# Tuning a minibinder against GlcG

The target is the bacterial protein GlcG, or possibly one domain of it. Its site combines a largely nonpolar helical surface (Leu64 to Met66, Phe83, Phe87, Leu90), a basic patch (Arg68, Lys76, Lys80) and a loop around Gly36.

Target sequence: MRAITLDEAVKIINETFAEAKRRNAYPLTAVLLDAGGRMKCAMKQDGASLLRFEVSYGKAYAALAMGRESRQVLQKAKDKPLFMQSFMELADGPMFLEGGGQLIRDNEGEVIGAIATTGDTNEVDDLCAIAGIRASGFKTDHDFSEADMRRLNIKRGKPIEDPEKAGKTHLKTV

Starting binder, 78 residues: MSFLSISEVERRYRRFINALYSTDNKEDLEILIFFADTYEKHAESNLSGTFKSKEKERIKKYFKKLMKAMKERLKRIQ

Here is the predicted structure of the unmutated complex.
């Protein structure tokens, strides 16, 4: 298993921000953690709010800790809140139970890190992170066959609702 | 993200063991195993720099024993 490099982390975040700009999303903060749950890189777009680092860190850590997208961690918390409360007592880092956190996988499906973004809706946060991972040559939970999903124990759930496909993008005022 | 003392590590190990034996749900066990495996794989980067080499070895042994117990428990549920 190889470690994600700083150059790779910076590229993933840059491609994530490029997707956010393409979508006219609100400014994002991105945090990228290594496979051990420790910070590798963090960047924010101009205009992102002050508290977005801590939220993004918690989303990325939650995904790493439970081996699934942070939106699926939120779903687990809704389904079994007592299990989640107990699990959070075992964790060695903060967990923020919202969408926007995505696992970064190599071609064999091994988790090599996680990125999370915060600044827009959870769906846009997720879609920007996914786009950034893909554009940088890595895989997401959404990039494996059904057979590989079973082998890798990937919990994908329902598709992420894309506001662009529904015609629900932000109106640009400036 | 708090520092772990040896006492905290021992307390967490006991909590993991308790969770292991109180959890009959396969998905819940898989989540616990994934987390413990991730922590074991990255043990040196996850351990505080304040721990001595002998203390780090004790901590690694706790997590190795935990991983073994969890895998054996998962087999019995399948």
């Amino acid at each position: 298993m190889r470690a994600i490099t700083l150059d790779e982390a910076v590229k993933i975040i840059n491609e994530t921000f490029a997707e956010a700009k393409r979508r006219n999303a609100y400014p994002l903060t991105a945090v990228l953690l290594d496979a051990g749950g420790r910070m590798k890189c963090a960047m924010k777009q101009d205009g992102a709010s002050l508290l977005r680092f801590e939220v993004s860190y918690g989303k990325a850590y939650a995904a790493l800790a439970m081996g699934r997208e942070s939106r699926q961690v939120l779903q687990k918390a809704k389904d079994k809140p007592l299990f989640m409360q107990s699990f959070m007592e075992l964790a060695d880092g903060p967990m923020f139970l919202e969408g926007g956190g995505q696992l970064i996988r190599d071609n064999e499906g091994e988790v090599i890190g996680a990125i999370a973004t915060t600044g827009d809706t959870n769906e846009v946060d997720d879609l920007c992170a996914i786009a950034g991972i893909r554009a940088s040559g890595f895989k997401t939970d959404h990039d494996f066959s059904e057979a590989d999903m079973r082998r890798l124990n990937i919990k994908r759930g329902k598709p992420i609702e894309d506001p662009e496909k529904a015609g629900k993008t932000h109106l640009k005022t400036v | 993200m708090s520092f772990l003392s040896i006492s905290e590590v021992e307390r967490r190990y006991r909590r993991f063991i308790n969770a292991l034996y109180s959890t009959d749900n396969k998905e819940d066990l898989e989540i616990l195993i994934f987390f413990a495996d991730t922590y074991e794989k990255h043990a040196e980067s996850n351990l505080s720099g304040t721990f001595k080499s002998k203390e780090k070895e004790r901590i690694k042994k706790y997590f190795k024993k935990l991983m073994k117990a969890m895998k054996e428990r998962l087999k019995r549920i399948q």

All structures and binding effects here are computed predictions rather than laboratory measurements. Each candidate mutates the reference, the best binder so far, and its mutations are kept only if it improves on that reference.

## Glutamine in place of Phe16, serine in place of Ile31, leucine in place of His42, alanine in place of Ser45

Here the mutations sharply lower predicted binding. No reliable complex emerges. In the reference, Phe16 of helix 1 rests on target Leu90, while Ile31 of helix 2 nestles among target Met66, Phe83 and Phe87. Polar replacements plausibly spoil this packing, though no mutation is tested alone.

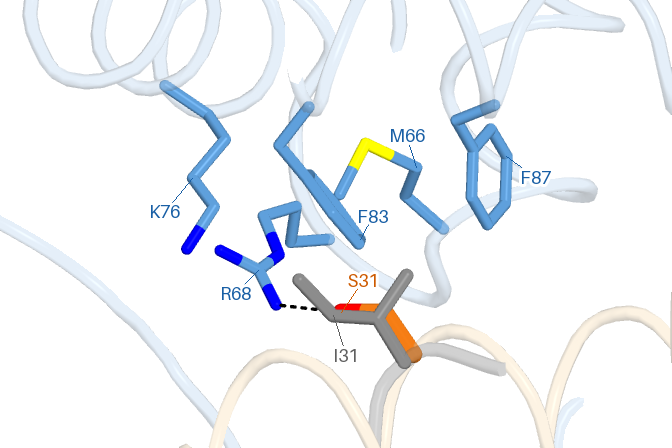
Serine (orange) in place of Ile31 (gray), with target residues including Met66, Phe83 and Phe87 in blue. Each close-up shows one of several predicted models, with close polar atoms joined by dashes; a bond that most other predictions lack is treated as absent in the text.

## Valine in place of Asp28, leucine in place of Phe35, asparagine in place of His42, isoleucine in place of Asn46

This candidate, set against the reference, is predicted to be a far weaker binder. Its placement is uncertain. Valine cannot reproduce Asp28's salt bridges to target Lys76 and Lys80, and leucine may cover target Phe87 and Leu90 less fully than Phe35 does.

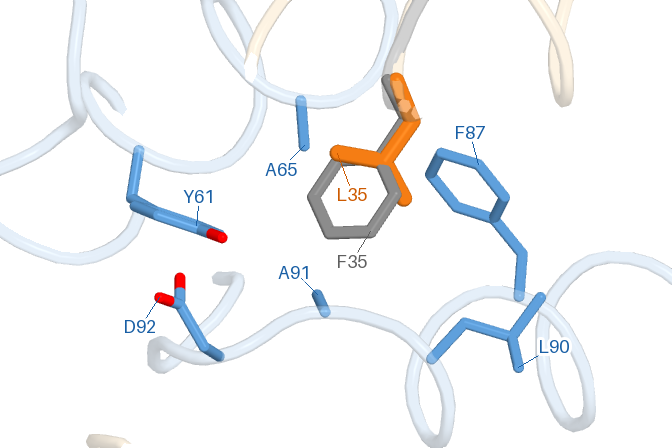
Leucine in place of Phe35, with target Ala65, Phe87 and Leu90.

## Glutamate in place of Arg12, leucine in place of Phe34

This pair is expected to bind the target worse. Again the complex cannot be modelled confidently. Glutamate may be repelled by target Asp92, which Arg12 touches, and leucine lacks the flat ring that Phe34 lays over target Ala65 to Gly67.

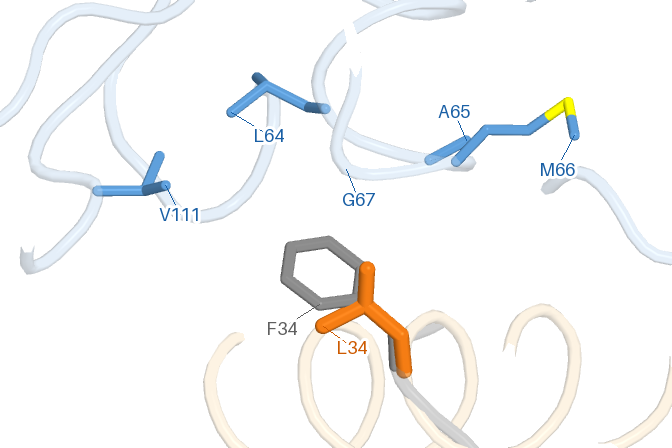
Leucine in place of Phe34, with target Ala65, Met66 and Gly67.

## Glutamine in place of Arg12, lysine in place of Asn18, asparagine in place of Lys41

In this candidate, predicted recognition roughly equals that of the reference. Gln12 preserves Arg12's hydrogen bond to the backbone of target Leu90, Asn41 gives up a salt bridge to target Glu110, and position 18 makes no lasting contact. Neither original positive charge seems essential.

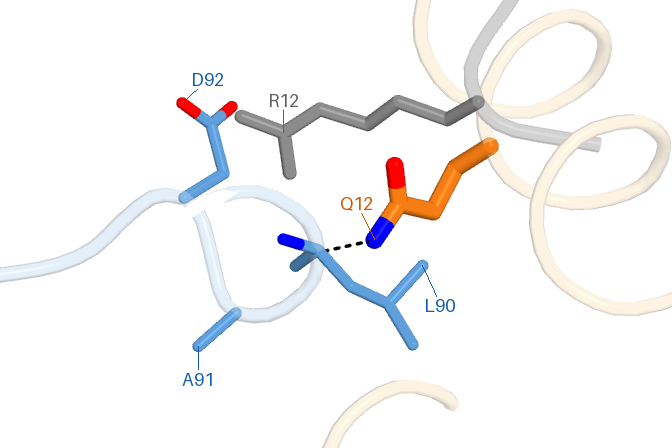
Glutamine in place of Arg12, with target Leu90, Ala91 and Asp92.

## Phenylalanine in place of Glu30, valine in place of Ile31, leucine in place of Phe34, tyrosine in place of Asn46

After these mutations, the binder is predicted to hold the target much more loosely than the reference does. No dependable structure results. Positions 30 and 46 only graze the target in the reference, so reduced packing around target Met66 by the smaller Val31 and Leu34 is a plausible cause.

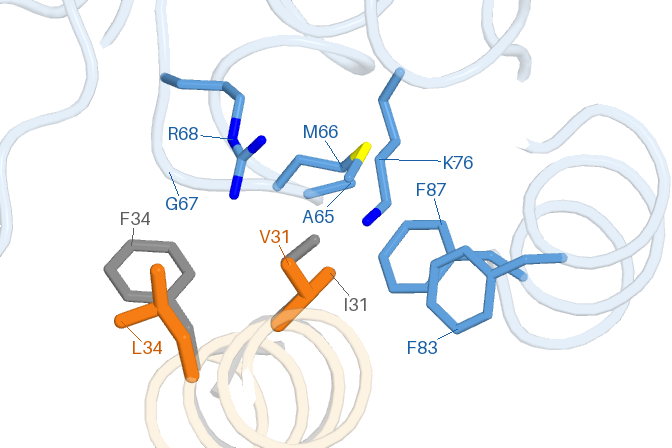
Valine in place of Ile31 and leucine in place of Phe34, with target Met66, Phe83 and Phe87.

## Glutamine in place of Arg12, aspartate in place of Glu27, lysine in place of Asp37

Taken together, these mutations appear to favor binding in the model. Asp27 retains the salt bridges to target Arg68 and Lys76 and also engages Lys155, which may explain the gain. Gln12 bonds to the backbone of target Leu90, while Lys37 finds no steady partner. This candidate becomes the reference.

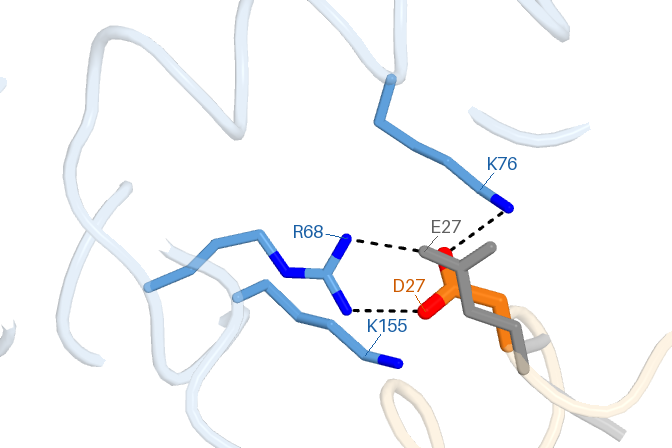
Aspartate in place of Glu27, with target Arg68, Lys76 and Lys155.

## Phenylalanine in place of Tyr39, arginine in place of Lys41

Here predicted binding holds steady. Position 39 loses contact with target Asp92, and position 41 loses its salt bridge to target Glu110 while still touching target Met1 and Ala35. The lost contacts seem dispensable.

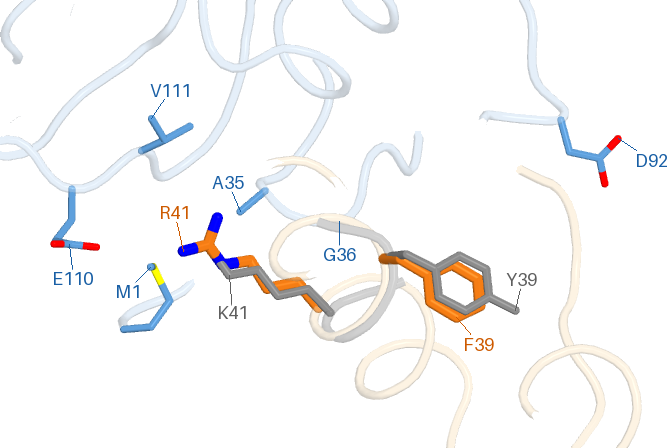
Arginine in place of Lys41 and phenylalanine in place of Tyr39, with target Met1, Asp92 and Glu110.

## Arginine in place of Asp27, tryptophan in place of Phe34

Set against the reference, this candidate is a weaker binder in the model. Arg27 forfeits the salt bridges and brings positive charge near target Lys155. Trp34 keeps its packing and adds a hydrogen bond to the backbone of target Leu64, making the charge reversal the likelier cause.

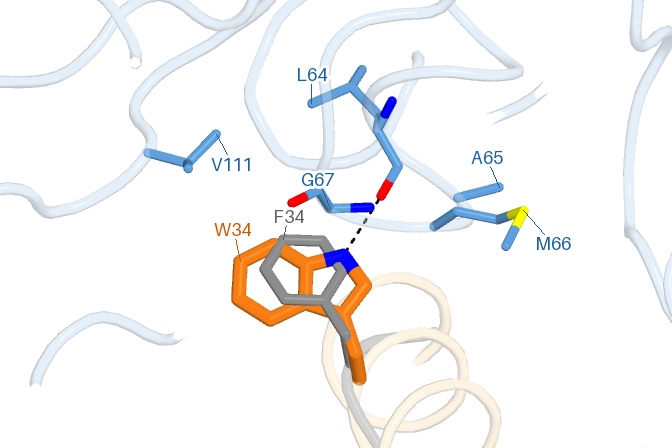
Tryptophan in place of Phe34, with target Leu64, Met66, Gly67 and Val111.

## Lysine in place of Arg15, aspartate in place of Glu30, valine in place of Phe35

This candidate is expected to bind far worse. Val35 still touches target Phe87 but no longer reaches Ala65, Leu90 or Ala91, probably leaving a nonpolar hollow underfilled. Lys15 loses a hydrogen bond to the backbone of target Glu89, and Asp30 loses polar links to target Asn153 and Lys155.

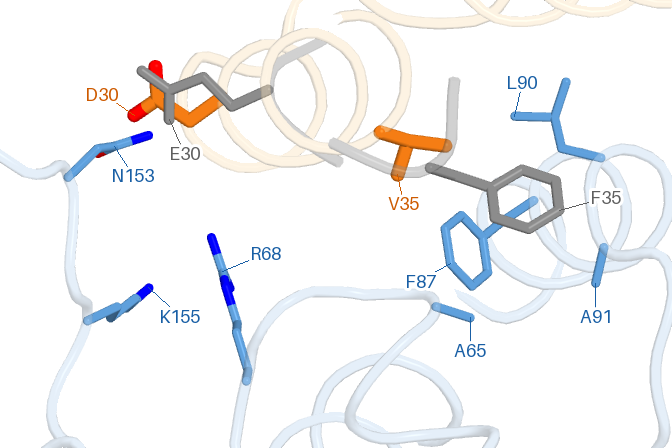
Valine in place of Phe35 and aspartate in place of Glu30, with target Phe87, Leu90 and Asn153.

## Tyrosine in place of Phe35, valine in place of Lys41

In this candidate, predicted recognition improves over the reference. Tyr35 preserves the ring's packing and adds hydrogen bonds to target Tyr61 and Asp92, suggesting that its hydroxyl suits the hollow's polar edge. Val41 trades the salt bridge to target Glu110 for packing against target Gly36. Either may contribute, and both enter the reference.

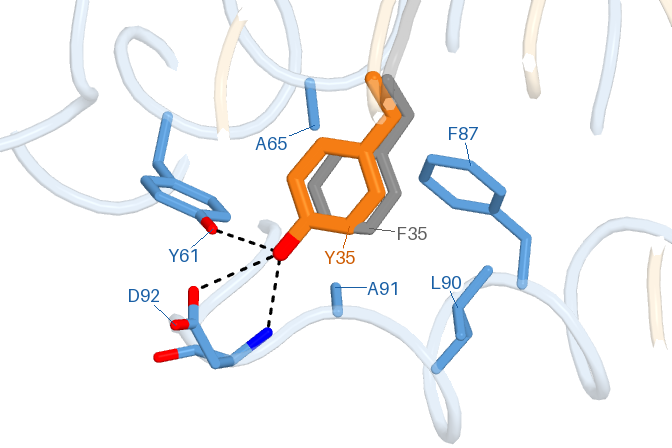
Tyrosine in place of Phe35, with target Tyr61, Phe87, Leu90 and Asp92.

## Isoleucine in place of Val41, tyrosine in place of His42

After these mutations, the modelled binder holds on about as tightly as the reference. Ile41 touches target Met1, Ala35 and Gly36, as valine does. Tyr42 loses a hydrogen bond to target Arg38 but keeps the packing, so this region seems tolerant.

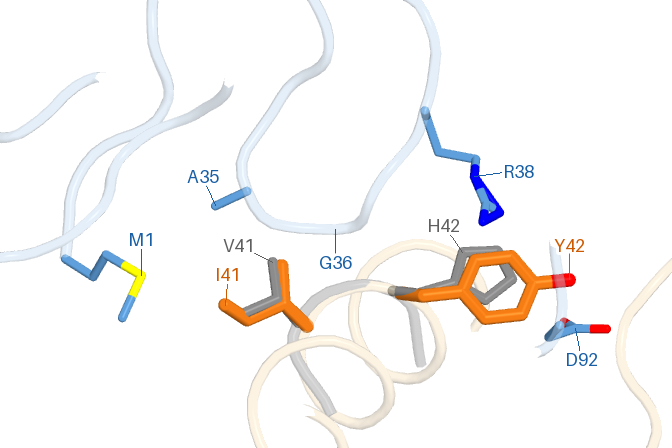
Isoleucine in place of Val41 and tyrosine in place of His42, with target Met1, Gly36 and Arg38.

## Phenylalanine in place of Ala19, aspartate in place of Asn25, histidine in place of Phe34, valine in place of Thr38

Together, these mutations appear to favor predicted binding. Where alanine only brushes target Leu90, Phe19 extends from helix 1 across target Phe83, Ser86, Phe87 and Leu90. Asp25, in a loop, gains a salt bridge to target Lys80. His34 keeps a flat ring while hydrogen bonding to the backbone of target Leu64 and Gly67. Val38 packs against Leu64 where threonine bonded to its backbone. The credit cannot be divided, and all are carried forward.

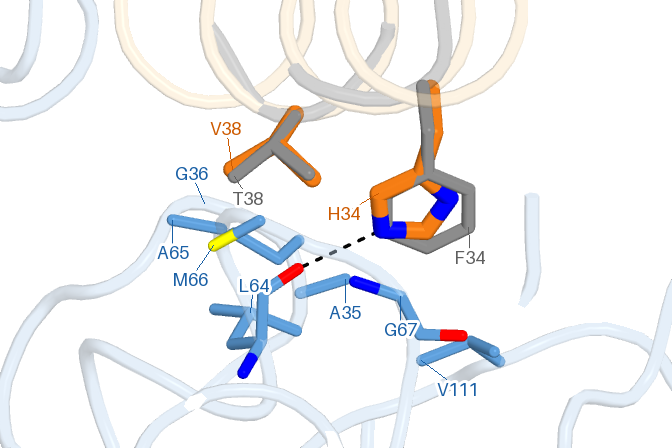
Histidine in place of Phe34 and valine in place of Thr38, with target Gly36, Leu64 and Gly67.

## Tyrosine in place of Phe19, asparagine in place of Asp25, lysine in place of Tyr35, alanine in place of Val38

Here predicted binding falls steeply. With no trustworthy complex, explanations are tentative. Lys35 would put a charge where a ring packs against target Phe87 and Leu90, Asn25 cannot form the salt bridge to target Lys80, and Ala38 offers less packing surface.

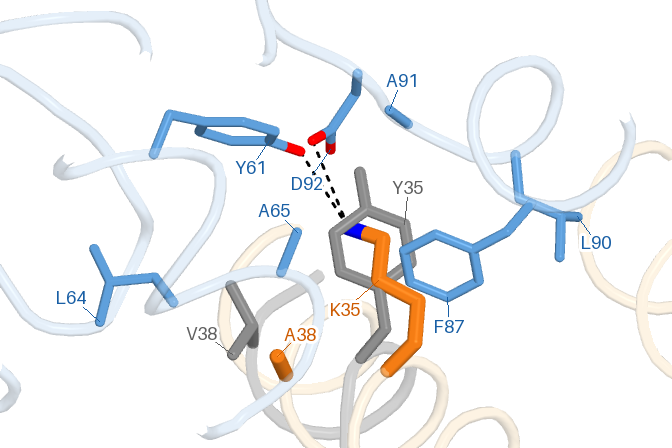
Lysine in place of Tyr35 and alanine in place of Val38, with target Tyr61, Leu64, Phe87 and Asp92.

## Glutamate in place of Asp27, tyrosine in place of Val38

Compared with the reference, this candidate is predicted to be a much weaker binder. Glu27 loses target Lys155. Tyr38 newly reaches target Gly37 and Tyr61, but binder Val41 and His42 each lose packing. The bulky ring may push helix 2 out of position, although the contacts do not fully explain so large a drop.

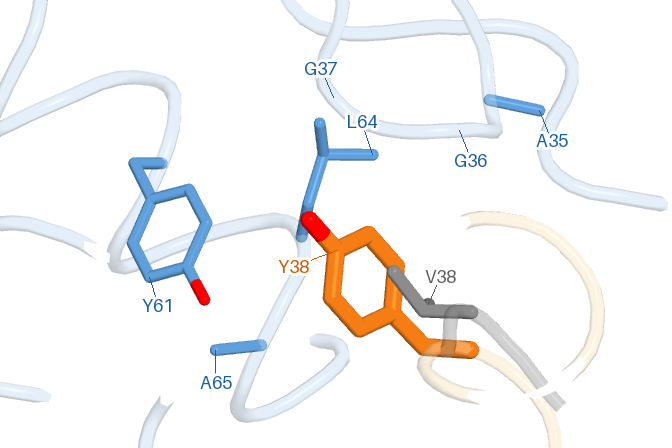
Tyrosine in place of Val38, with target Gly36, Gly37, Tyr61 and Leu64.

## Arginine in place of Glu30, threonine in place of Lys52

This candidate is expected to bind about the same. Arg30 leans against target Asn153 instead of hydrogen bonding to it, and loop position 52 has no stable target contact either way. The hydrogen bond seems to matter little.

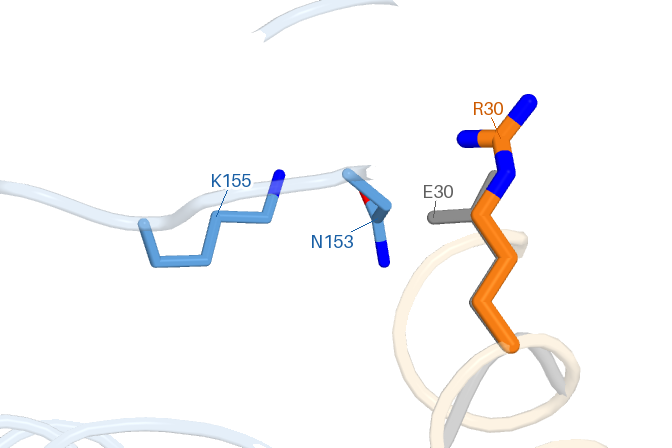
Arginine in place of Glu30, with target Asn153 and Lys155.

## The resulting binder

The best design is the candidate that introduced Phe19, Asp25, His34 and Val38, and it inherits Gln12, Asp27, Tyr35, Lys37 and Val41. Its interface is confidently modelled, and its predicted binding far exceeds that of the starting binder.

Final sequence: MSFLSISEVERQYRRFINFLYSTDDKDDLEILIHYAKVYEVHAESNLSGTFKSKEKERIKKYFKKLMKAMKERLKRIQ

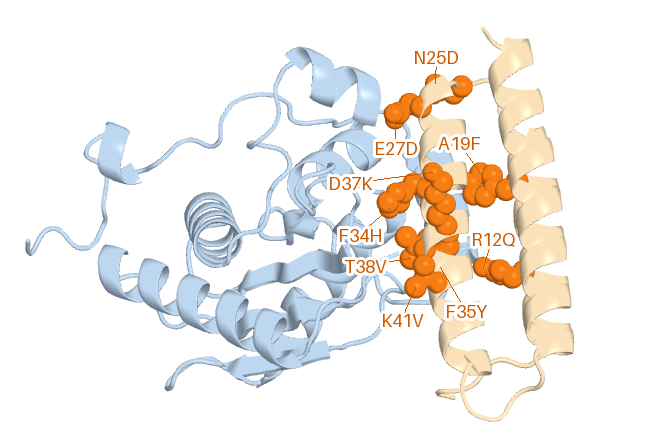
The final complex, with the target pale blue, the binder pale orange and the side chains that differ from the start as orange spheres.

## What GlcG asks of a binder

The predictions favor a nonpolar core of binder Phe16, Phe19, Ile31 and Tyr35 against target Met66, Phe83, Phe87 and Leu90, with the tyrosine also bonding to target Tyr61 and Asp92. They favor aspartates at binder positions 25, 27 and 28 facing the basic patch, a flat ring that can bond to the target backbone at 34, and a compact side chain such as valine at 38. Binder positions 30, 39, 41 and 42 tolerate some variation.

Because the mutations come in groups, the cautions are inferences. The predictions argue against shrinking Ile31, removing the ring at 34 or 35, adding bulk at 38, and placing negative charge at 12 or positive charge at 27.